# Nanobody substitutions against a bacterial nucleotidyltransferase

Target nucleotidyltransferase: MTDTIRNKKQIIELLKQNDQKIKSFGVSKIGLFGSFVKNIQNKNSDIDLIVEFEEGEKSYSKFINLAFFLEELLGRKVDLLTDKSLSPHLGHYILNETEYVPL

Starting nanobody: EVQLAESGGGLVEPGGSLRLSCAASGRILIILIMGWGRQAPGKQRELVATIRYTGRTTYVDSVKGRFTISRDNAKNTVYLQMNSLKPEDTAVYYCNANLFDEDDDQEDSWGQGTQVTVSS

Backbone model:
């Protein structure tokens, strides 16, 4: 567990290093958006992540346990969304800036 | 089934304030995002403000500094405090929630709306 995540490169590296654990939650895709992707983050910035689950794998239990795991891994508060969390009026902005991590 | 019930709309003079409330009920495990959209006559519905389960808020630029969204997770209720109201804020305001229900389905639900009218 790192104490000082400061940029998106560090986030992406940690996610790649833990790809099997992330997949164990039923995740097919994970992406980073928000301040860390735009390089406007500060010491108080939350990490914004979006996930897609494999067909039939999504559940509240997997979602919330994944969020807890990611907060522990990254050492910061994580704001986790799914692809289904995006409203028509907000979703295109998030998708346009999202950088996906190969799993 | 999940139901959203809005309240708090009405007629107010420019510069006035209103507080909207929206309660979600039904077989809900968690509400991930709650928020407000609005639709003026002849216009498309636009997002006004959202609040995520983490407490993170988002506002459209036209309401920043004037509107405040908050939520009470214990009551599954979202509030929109609207201050310094302008005639341009006149619209039907719709509550929105994205949630996991007790069947582990993710739903995007909208309320029936409450009218806000700002006129002198």
């Amino acid at each position: 567990m790192t104490d000082t995540i400061r940029n998106k490169k560090q986030i992406i590296e940690l996610l790649k290093q833990n790809d099997q654990k992330i997949k164990s939650f039923g995740v097919s895709k994970i992406g980073l958006f928000g301040s860390f992707v735009k390089n406007i983050q500060n010491k108080n910035s939350d990490i914004d992540l979006i996930v897609e689950f494999e067909e039939g794998e999504k559940s509240y239990s997997k979602f919330i346990n994944l969020a807890f795991f990611l907060e522990e891994l990254l050492g910061r508060k994580v704001d986790l969304l799914t692809d289904k969390s995006l409203s028509p009026h907000l979703g295109h902005y998030i998708l346009n800036e999202t950088e996906y991590v190969p799993l | 089934e999940v139901q959203l019930a809005e309240s708090g709309g009405g007629l107010v003079e420019p510069g006035g304030s209103l507080r909207l409330s929206c309660a979600a009920s039904g077989r809900i495990l968690i509400i991930l995002i709650m928020g407000w959209g609005r639709q003026a006559p002849g216009k498309q519905r636009e997002l006004v403000a959202t609040i995520r389960y983490t407490g993170r808020t988002t506002y459209v630029d036209s309401v920043k500094g004037r509107f405040t969204i908050s939520r009470d997770n214990a009551k599954n209720t979202v509030y929109l405090q609207m201050n310094s109201l302008k005639p341009e804020d006149t619209a039907v305001y719709y509550c929105n929630a994205n949630l996991f229900d007790e069947d582990d389905d993710q739903e995007d639900s909208w309320g029936q709306g409450t009218q806000v009218t700002v006129s002198s």

Every structure and binding effect described here is computed, not measured.

## CDR2 and CDR3 at target Asp79 and Lys84

The first variant puts T54R into the starting nanobody (numbered sequentially), whose Thr54 touches and hydrogen-bonds to target Lys77 and Asp79. The swap is predicted to leave an about equally good binder. Arg54 forms a salt bridge with target Glu71 and a hydrogen bond to the Val78 backbone, but the nearby positive charge of target Lys77 may cancel the benefit. The starting design remains the template, the best design so far, on which each variant is built.

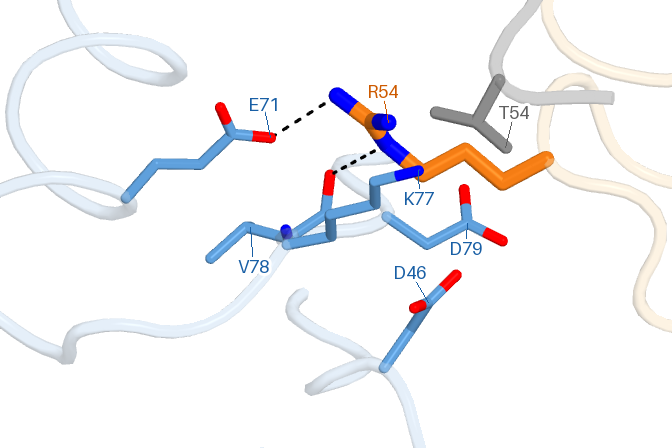
T54R beside target Glu71, Lys77, Val78 and Asp79, with the old side chain gray, the new one orange and target residues blue. These views use one predicted model apiece and draw its polar contacts as dashes; the discussion ignores those that don't recur across predictions.

Q106E changes a CDR3 glutamine that hydrogen-bonds to target Lys58, Thr82 and Ser85 and rests against Lys84. Placed in the template, it shifts predicted binding favorably and is carried forward. Glu106 keeps the bonds to target Thr82 and Ser85, adds a backbone hydrogen bond with Lys84 and forms a salt bridge with Lys58. The likely advantage is a complementary charge with almost no change of shape.

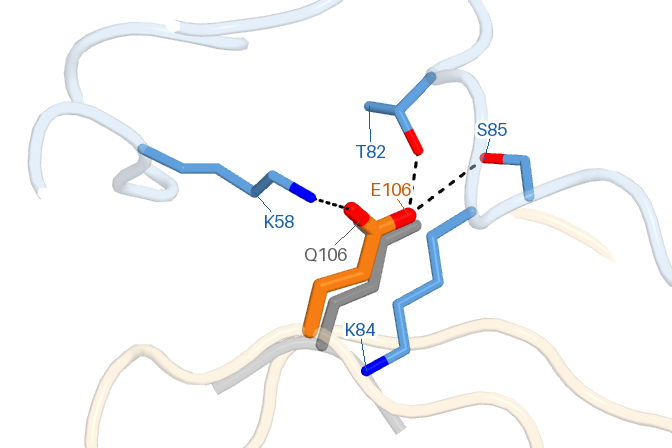
Q106E with target Lys58, Thr82, Lys84 and Ser85.

The binder is next altered by E106L, replacing the glutamate that pairs with target Lys58. Its predicted grip is greatly loosened. No reliable bound structure emerges, plausibly because a leucine side chain offers neither charge nor hydrogen bonds to this polar patch.

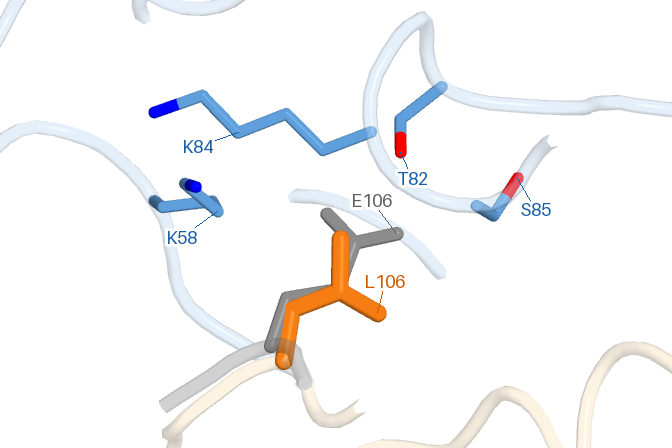
E106L with target Lys58, Thr82, Lys84 and Ser85.

T57I and E107I change peripheral binder residues: Thr57 has no lasting target contact, and Glu107 only grazes target Lys84. With both in place, the binder is predicted to outperform the template, and it becomes the new one. Neither isoleucine makes more contact than its predecessor, although binder Leu47 now meets target Ser87 and binder Thr54 gains a backbone hydrogen bond with target Lys77. The local contacts do not explain the gain, and neither substitution can be credited alone.

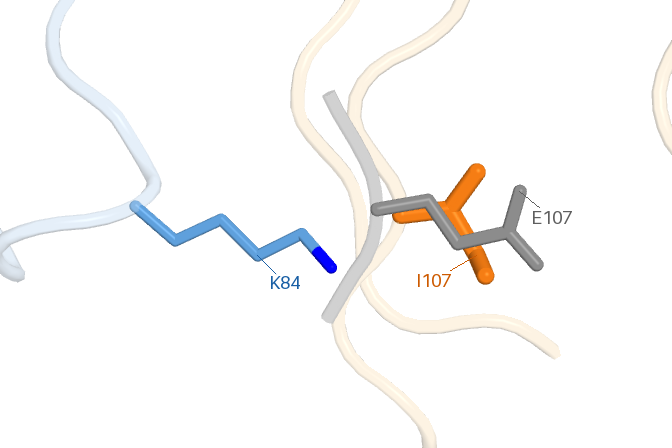
E107I beside target Lys84.

R56K replaces a CDR2 arginine that forms salt bridges with target Asp48 and Asp79. As modeled, it appears to leave binding essentially unaffected, and the template stands. Lys56 still pairs with target Asp48 and lies against Asp79, so either positive side chain seems to serve.

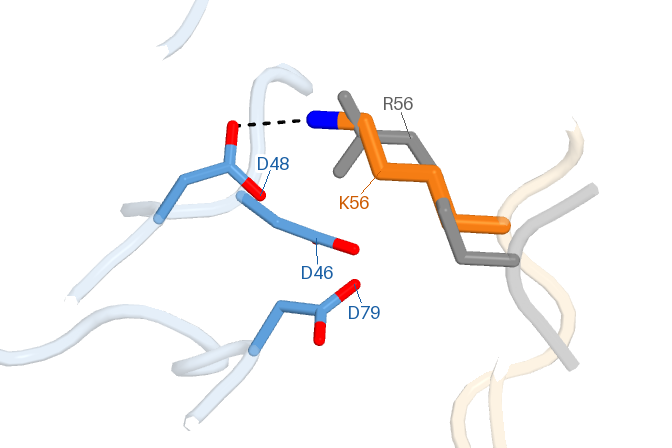
R56K with target Asp46, Asp48 and Asp79.

E106G removes the side chain that pairs with target Lys58, hydrogen-bonds to Thr82 and touches Lys84. This variant is one to drop, with far worse predicted binding. It cannot be placed on the target with confidence; glycine presumably forfeits the polar contacts and may also make CDR3 too flexible.

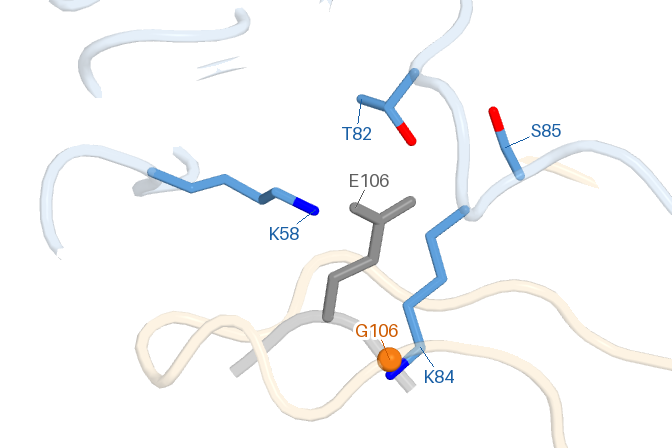
E106G laid onto the earlier design's pose, with target Lys58, Thr82, Lys84 and Ser85.

## CDR1 and CDR3 around target Tyr60 and Lys84

F100V and D104H come together. Binder Phe100 lies against target Lys58, Ser59, Tyr60 and Phe63, while binder Asp104 touches target Ser59 and hydrogen-bonds to the Tyr60 backbone. Swapping in the pair is expected to leave a much weaker binder. There is no dependable model of the complex. Valine may be too small to fill the ring's space, but the histidine could also contribute.

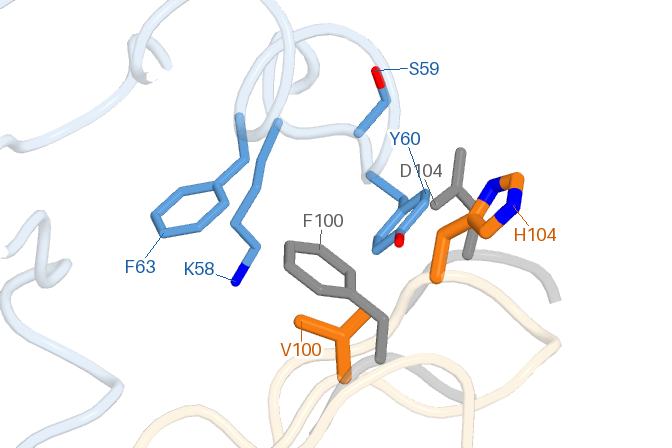
F100V and D104H with target Lys58, Ser59, Tyr60 and Phe63.

I30F enlarges a CDR1 residue that sits against target Tyr60. In the template, it shifts computed binding favorably and is retained. Phe30 has the same partner, so the gain may reflect an aromatic ring covering the tyrosine better than a branched chain does.

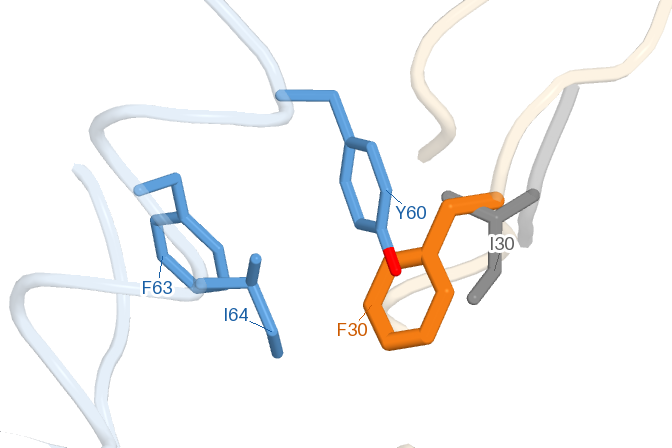
I30F with target Tyr60, Phe63 and Ile64.

F100N and D104L alter the binder's ring beside target Tyr60 and Phe63 and its hydrogen bond to the Tyr60 backbone. The modeled grip is sharply loosened, and no trustworthy pose results. A polar residue facing aromatics and a nonpolar one facing backbone both look mismatched, though their effects cannot be separated.

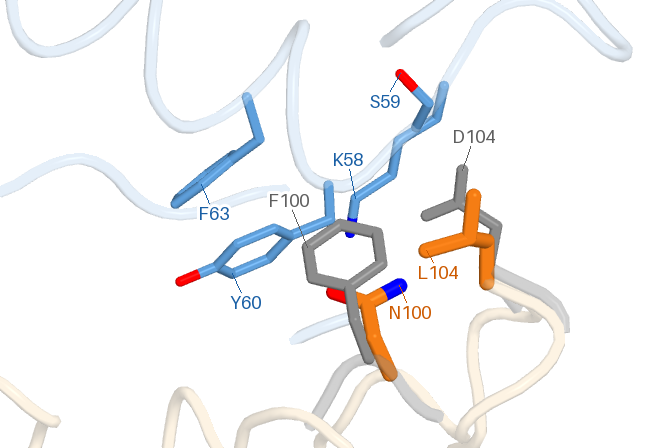
F100N and D104L with target Lys58, Ser59, Tyr60 and Phe63.

L32F and D104N change the leucine that contacts target Phe63 and the aspartate beside target Ser59 and Tyr60. With these in place, the binder is predicted to underperform the template by a wide margin. Yet Asn104 keeps the old contacts, Phe32 adds target Thr82, and binder Phe30 reaches target Phe63. The contacts do not account for the loss; crowding or the missing charge might.

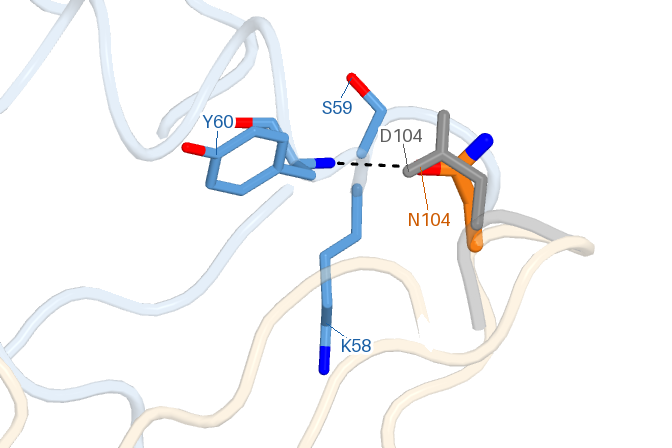
D104N with target Lys58, Ser59 and Tyr60.

Modeled next are I107K and D108S, at CDR3 positions that only brush target Lys84. They appear to leave predicted binding about the same and are not adopted. Both new residues stay at the margin, which probably explains the tolerance, although binder Asn98 and Glu106 pick up hydrogen bonds to target Ser85.

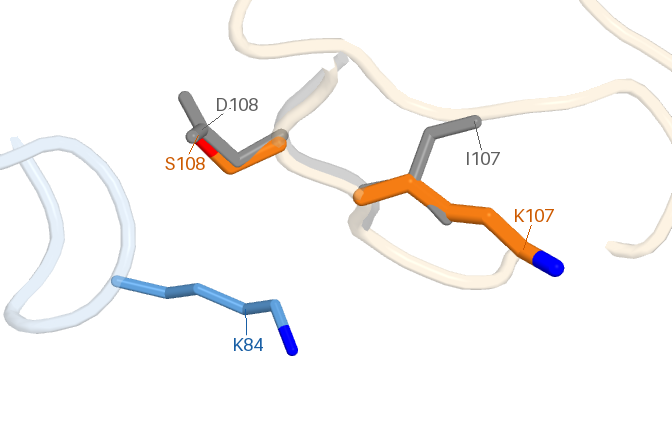
I107K and D108S beside target Lys84.

L29I and F100Q both replace residues touching target Tyr60, with Phe100 also meeting target Lys58, Ser59 and Phe63. The variant is dropped, as its computed binding is far worse. No bound arrangement is convincing. Losing the ring at binder position 100 is the likelier cause, given the earlier pairs, but L29I is not tested alone.

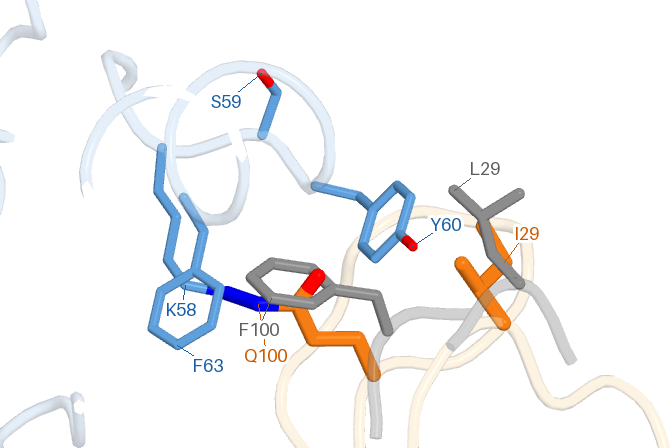
L29I and F100Q with target Lys58, Ser59, Tyr60 and Phe63.

## Charged contacts at target Asp48 and Lys58

F30L replaces the ring on target Tyr60, while R52L replaces an arginine that pairs with target Asp48 and lies along Asp79 and Leu81. Swapping in both is predicted to give a far weaker binder. Leu30 touches target Tyr60 and Phe63, and Leu52 preserves the packing but loses the salt bridge. Leaving the acidic patch short of a positive partner probably hurts, as may losing the ring.

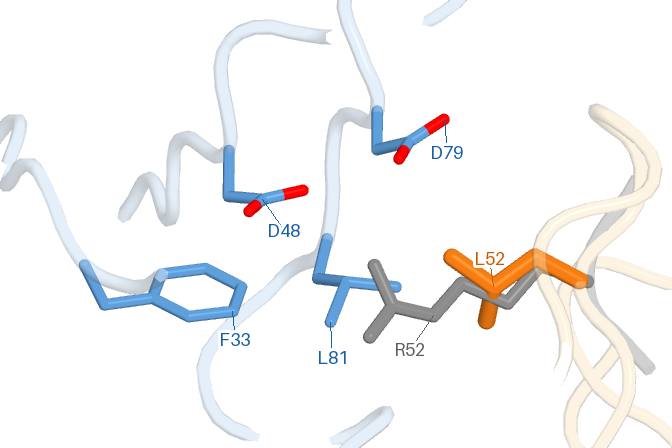
R52L with target Phe33, Asp48, Asp79 and Leu81.

T54Y and R56Y replace the threonine bonded to target Lys77 and Asp79 and the arginine paired with target Asp48 and Asp79. Together they shift predicted binding unfavorably. Tyr54 hydrogen-bonds to target Glu71, but Tyr56 scarcely reaches target Asp79, and binder Tyr53 loses its hold on target Phe63 and the Leu80 backbone. Lost charge pairing and a disturbed CDR2 are both plausible causes.

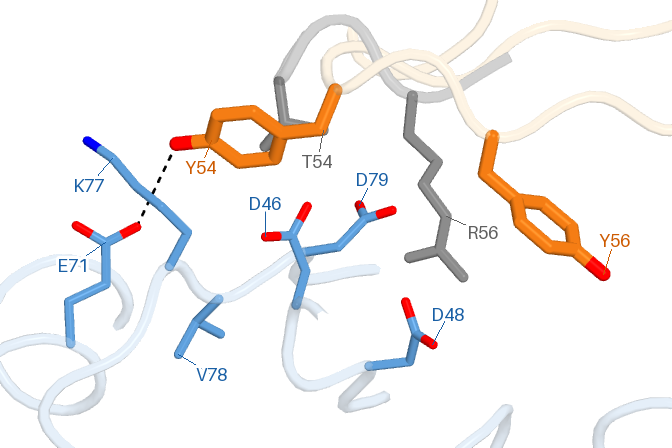
T54Y and R56Y with target Asp48, Glu71, Lys77 and Asp79.

E106D shortens the binder side chain that engages target Lys58, Thr82 and Lys84. The computed grip is thereby much loosened. Asp106 keeps the salt bridge and the bond to target Thr82, but binder Ile33, Arg45 and Leu47 lose contacts with target Ser85, His89 and Ser87, respectively. The shorter reach may force the binder to sit differently, suggesting that charge alone is not enough.

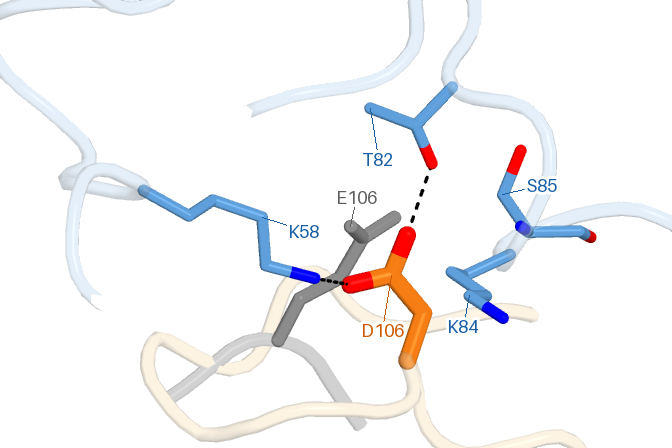
E106D with target Lys58, Thr82, Lys84 and Ser85.

## Target Tyr60 and the stretch from Lys84 to Tyr93

L29R and N98G change binder residues resting on target Tyr60 and Ser85, respectively. With both in place, the binder outperforms the template in the prediction and replaces it. Arg29 stays on target Tyr60, while Gly98 hardly meets target Ser85. Binder Phe30, Leu32 and Arg45 gain packing on target Phe63, Leu81 and His89, respectively, as binder Ile33 and Leu47 lose contacts. The interface may be settling into a better fit, through either substitution or both.

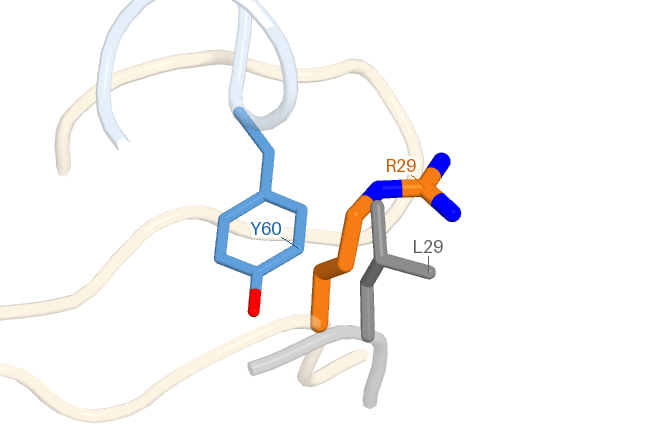
L29R beside target Tyr60.

R29H and D108H replace the arginine on target Tyr60 and an aspartate that now contacts target Ser87. As modeled, they appear to impair binding severely. The histidines keep those partners, and His108 adds target Leu86. However, binder Phe30, Thr50 and Thr58 lose contacts with target Phe63, Leu90 and Tyr93, respectively, so the cost may lie in a wider shift.

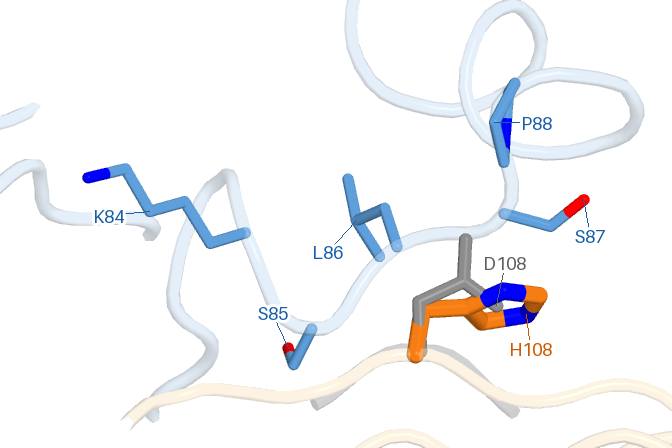
D108H with target Lys84, Ser85, Leu86, Ser87 and Pro88.

F100W enlarges the ring among target Ser59, Tyr60, Phe63 and Thr82, and D108S trims the residue on target Ser87. The variant shows no clear predicted gain or loss, so the template stays. Trp100 additionally reaches target Phe53 and Lys58, whereas Ser108 makes only glancing contact and binder Phe30 leaves target Phe63. The site seems to accept a larger aromatic, though opposing effects could be canceling.

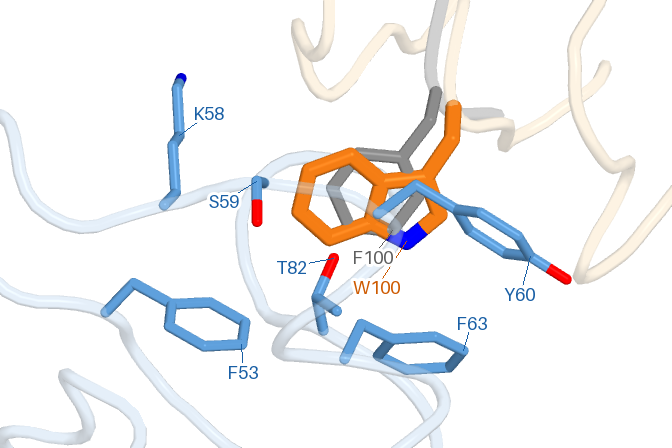
F100W with target Phe53, Lys58, Tyr60, Phe63 and Thr82.

I107E restores the original glutamate where isoleucine skims target Lys84 and Ser85. The swap is expected to leave an about equally good binder, and Ile107 is kept. Glu107 makes the same faint contacts, suggesting that this side chain matters little in the present template.

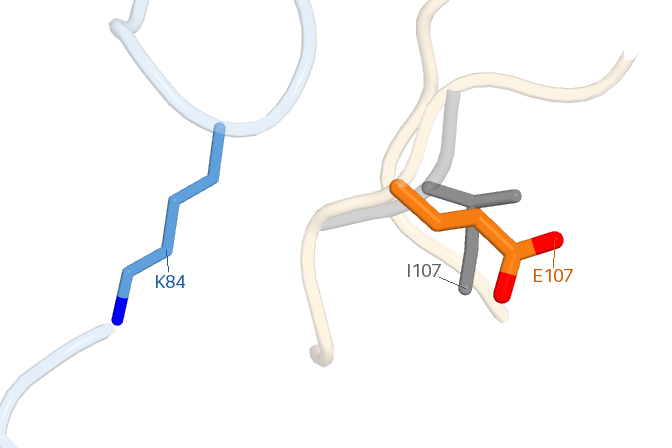
I107E beside target Lys84.

## The whole interface

The best design carries L29R, I30F, T57I, N98G, Q106E and E107I. It is predicted to bind far better than the starting nanobody, and its interface is modeled with confidence.

Final sequence: EVQLAESGGGLVEPGGSLRLSCAASGRIRFILIMGWGRQAPGKQRELVATIRYTGRITYVDSVKGRFTISRDNAKNTVYLQMNSLKPEDTAVYYCNAGLFDEDDDEIDSWGQGTQVTVSS

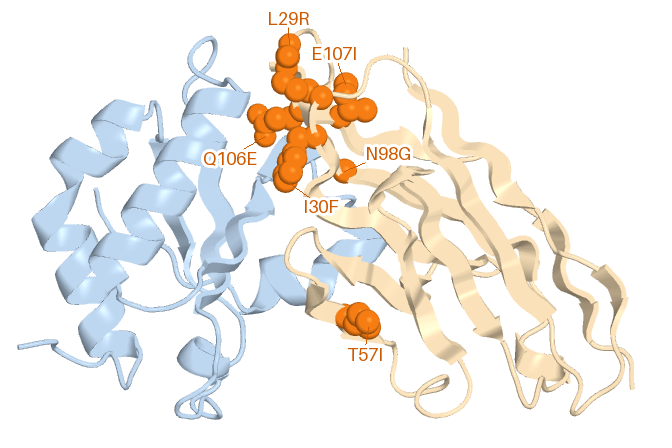
The final complex, with the target pale blue, the binder pale orange and side chains that differ from the start as orange spheres.

Around target Tyr60 and Phe63, the predictions favor aromatic packing: phenylalanine at binder position 30 and phenylalanine, or perhaps tryptophan, at 100, supported by binder Leu32, Tyr53 and Asp104. Binder Arg29 and Gly98 are favored as a pair. At target Asp48 and Asp79, the preference appears to be positive charge, with arginine at binder position 52 and arginine or lysine at 56.

The clearest preference is glutamate at binder position 106, beside target Thr82 and Lys84. Reach and hydrogen bonding probably matter alongside charge, since in the final model it is binder Asp105 that pairs with target Lys58. Binder Arg45, Leu47 and Trp110 cover the region around target His89 and Leu90 but are untested, while position 107 tolerates quite different side chains.

The predictions argue against leucine, glycine or aspartate at binder position 106. On the less direct evidence of paired substitutions, they also disfavor a smaller, nonaromatic residue at 100, uncharged residues at 52 or 56, L32F with D104N, and histidines at 29 and 108 together.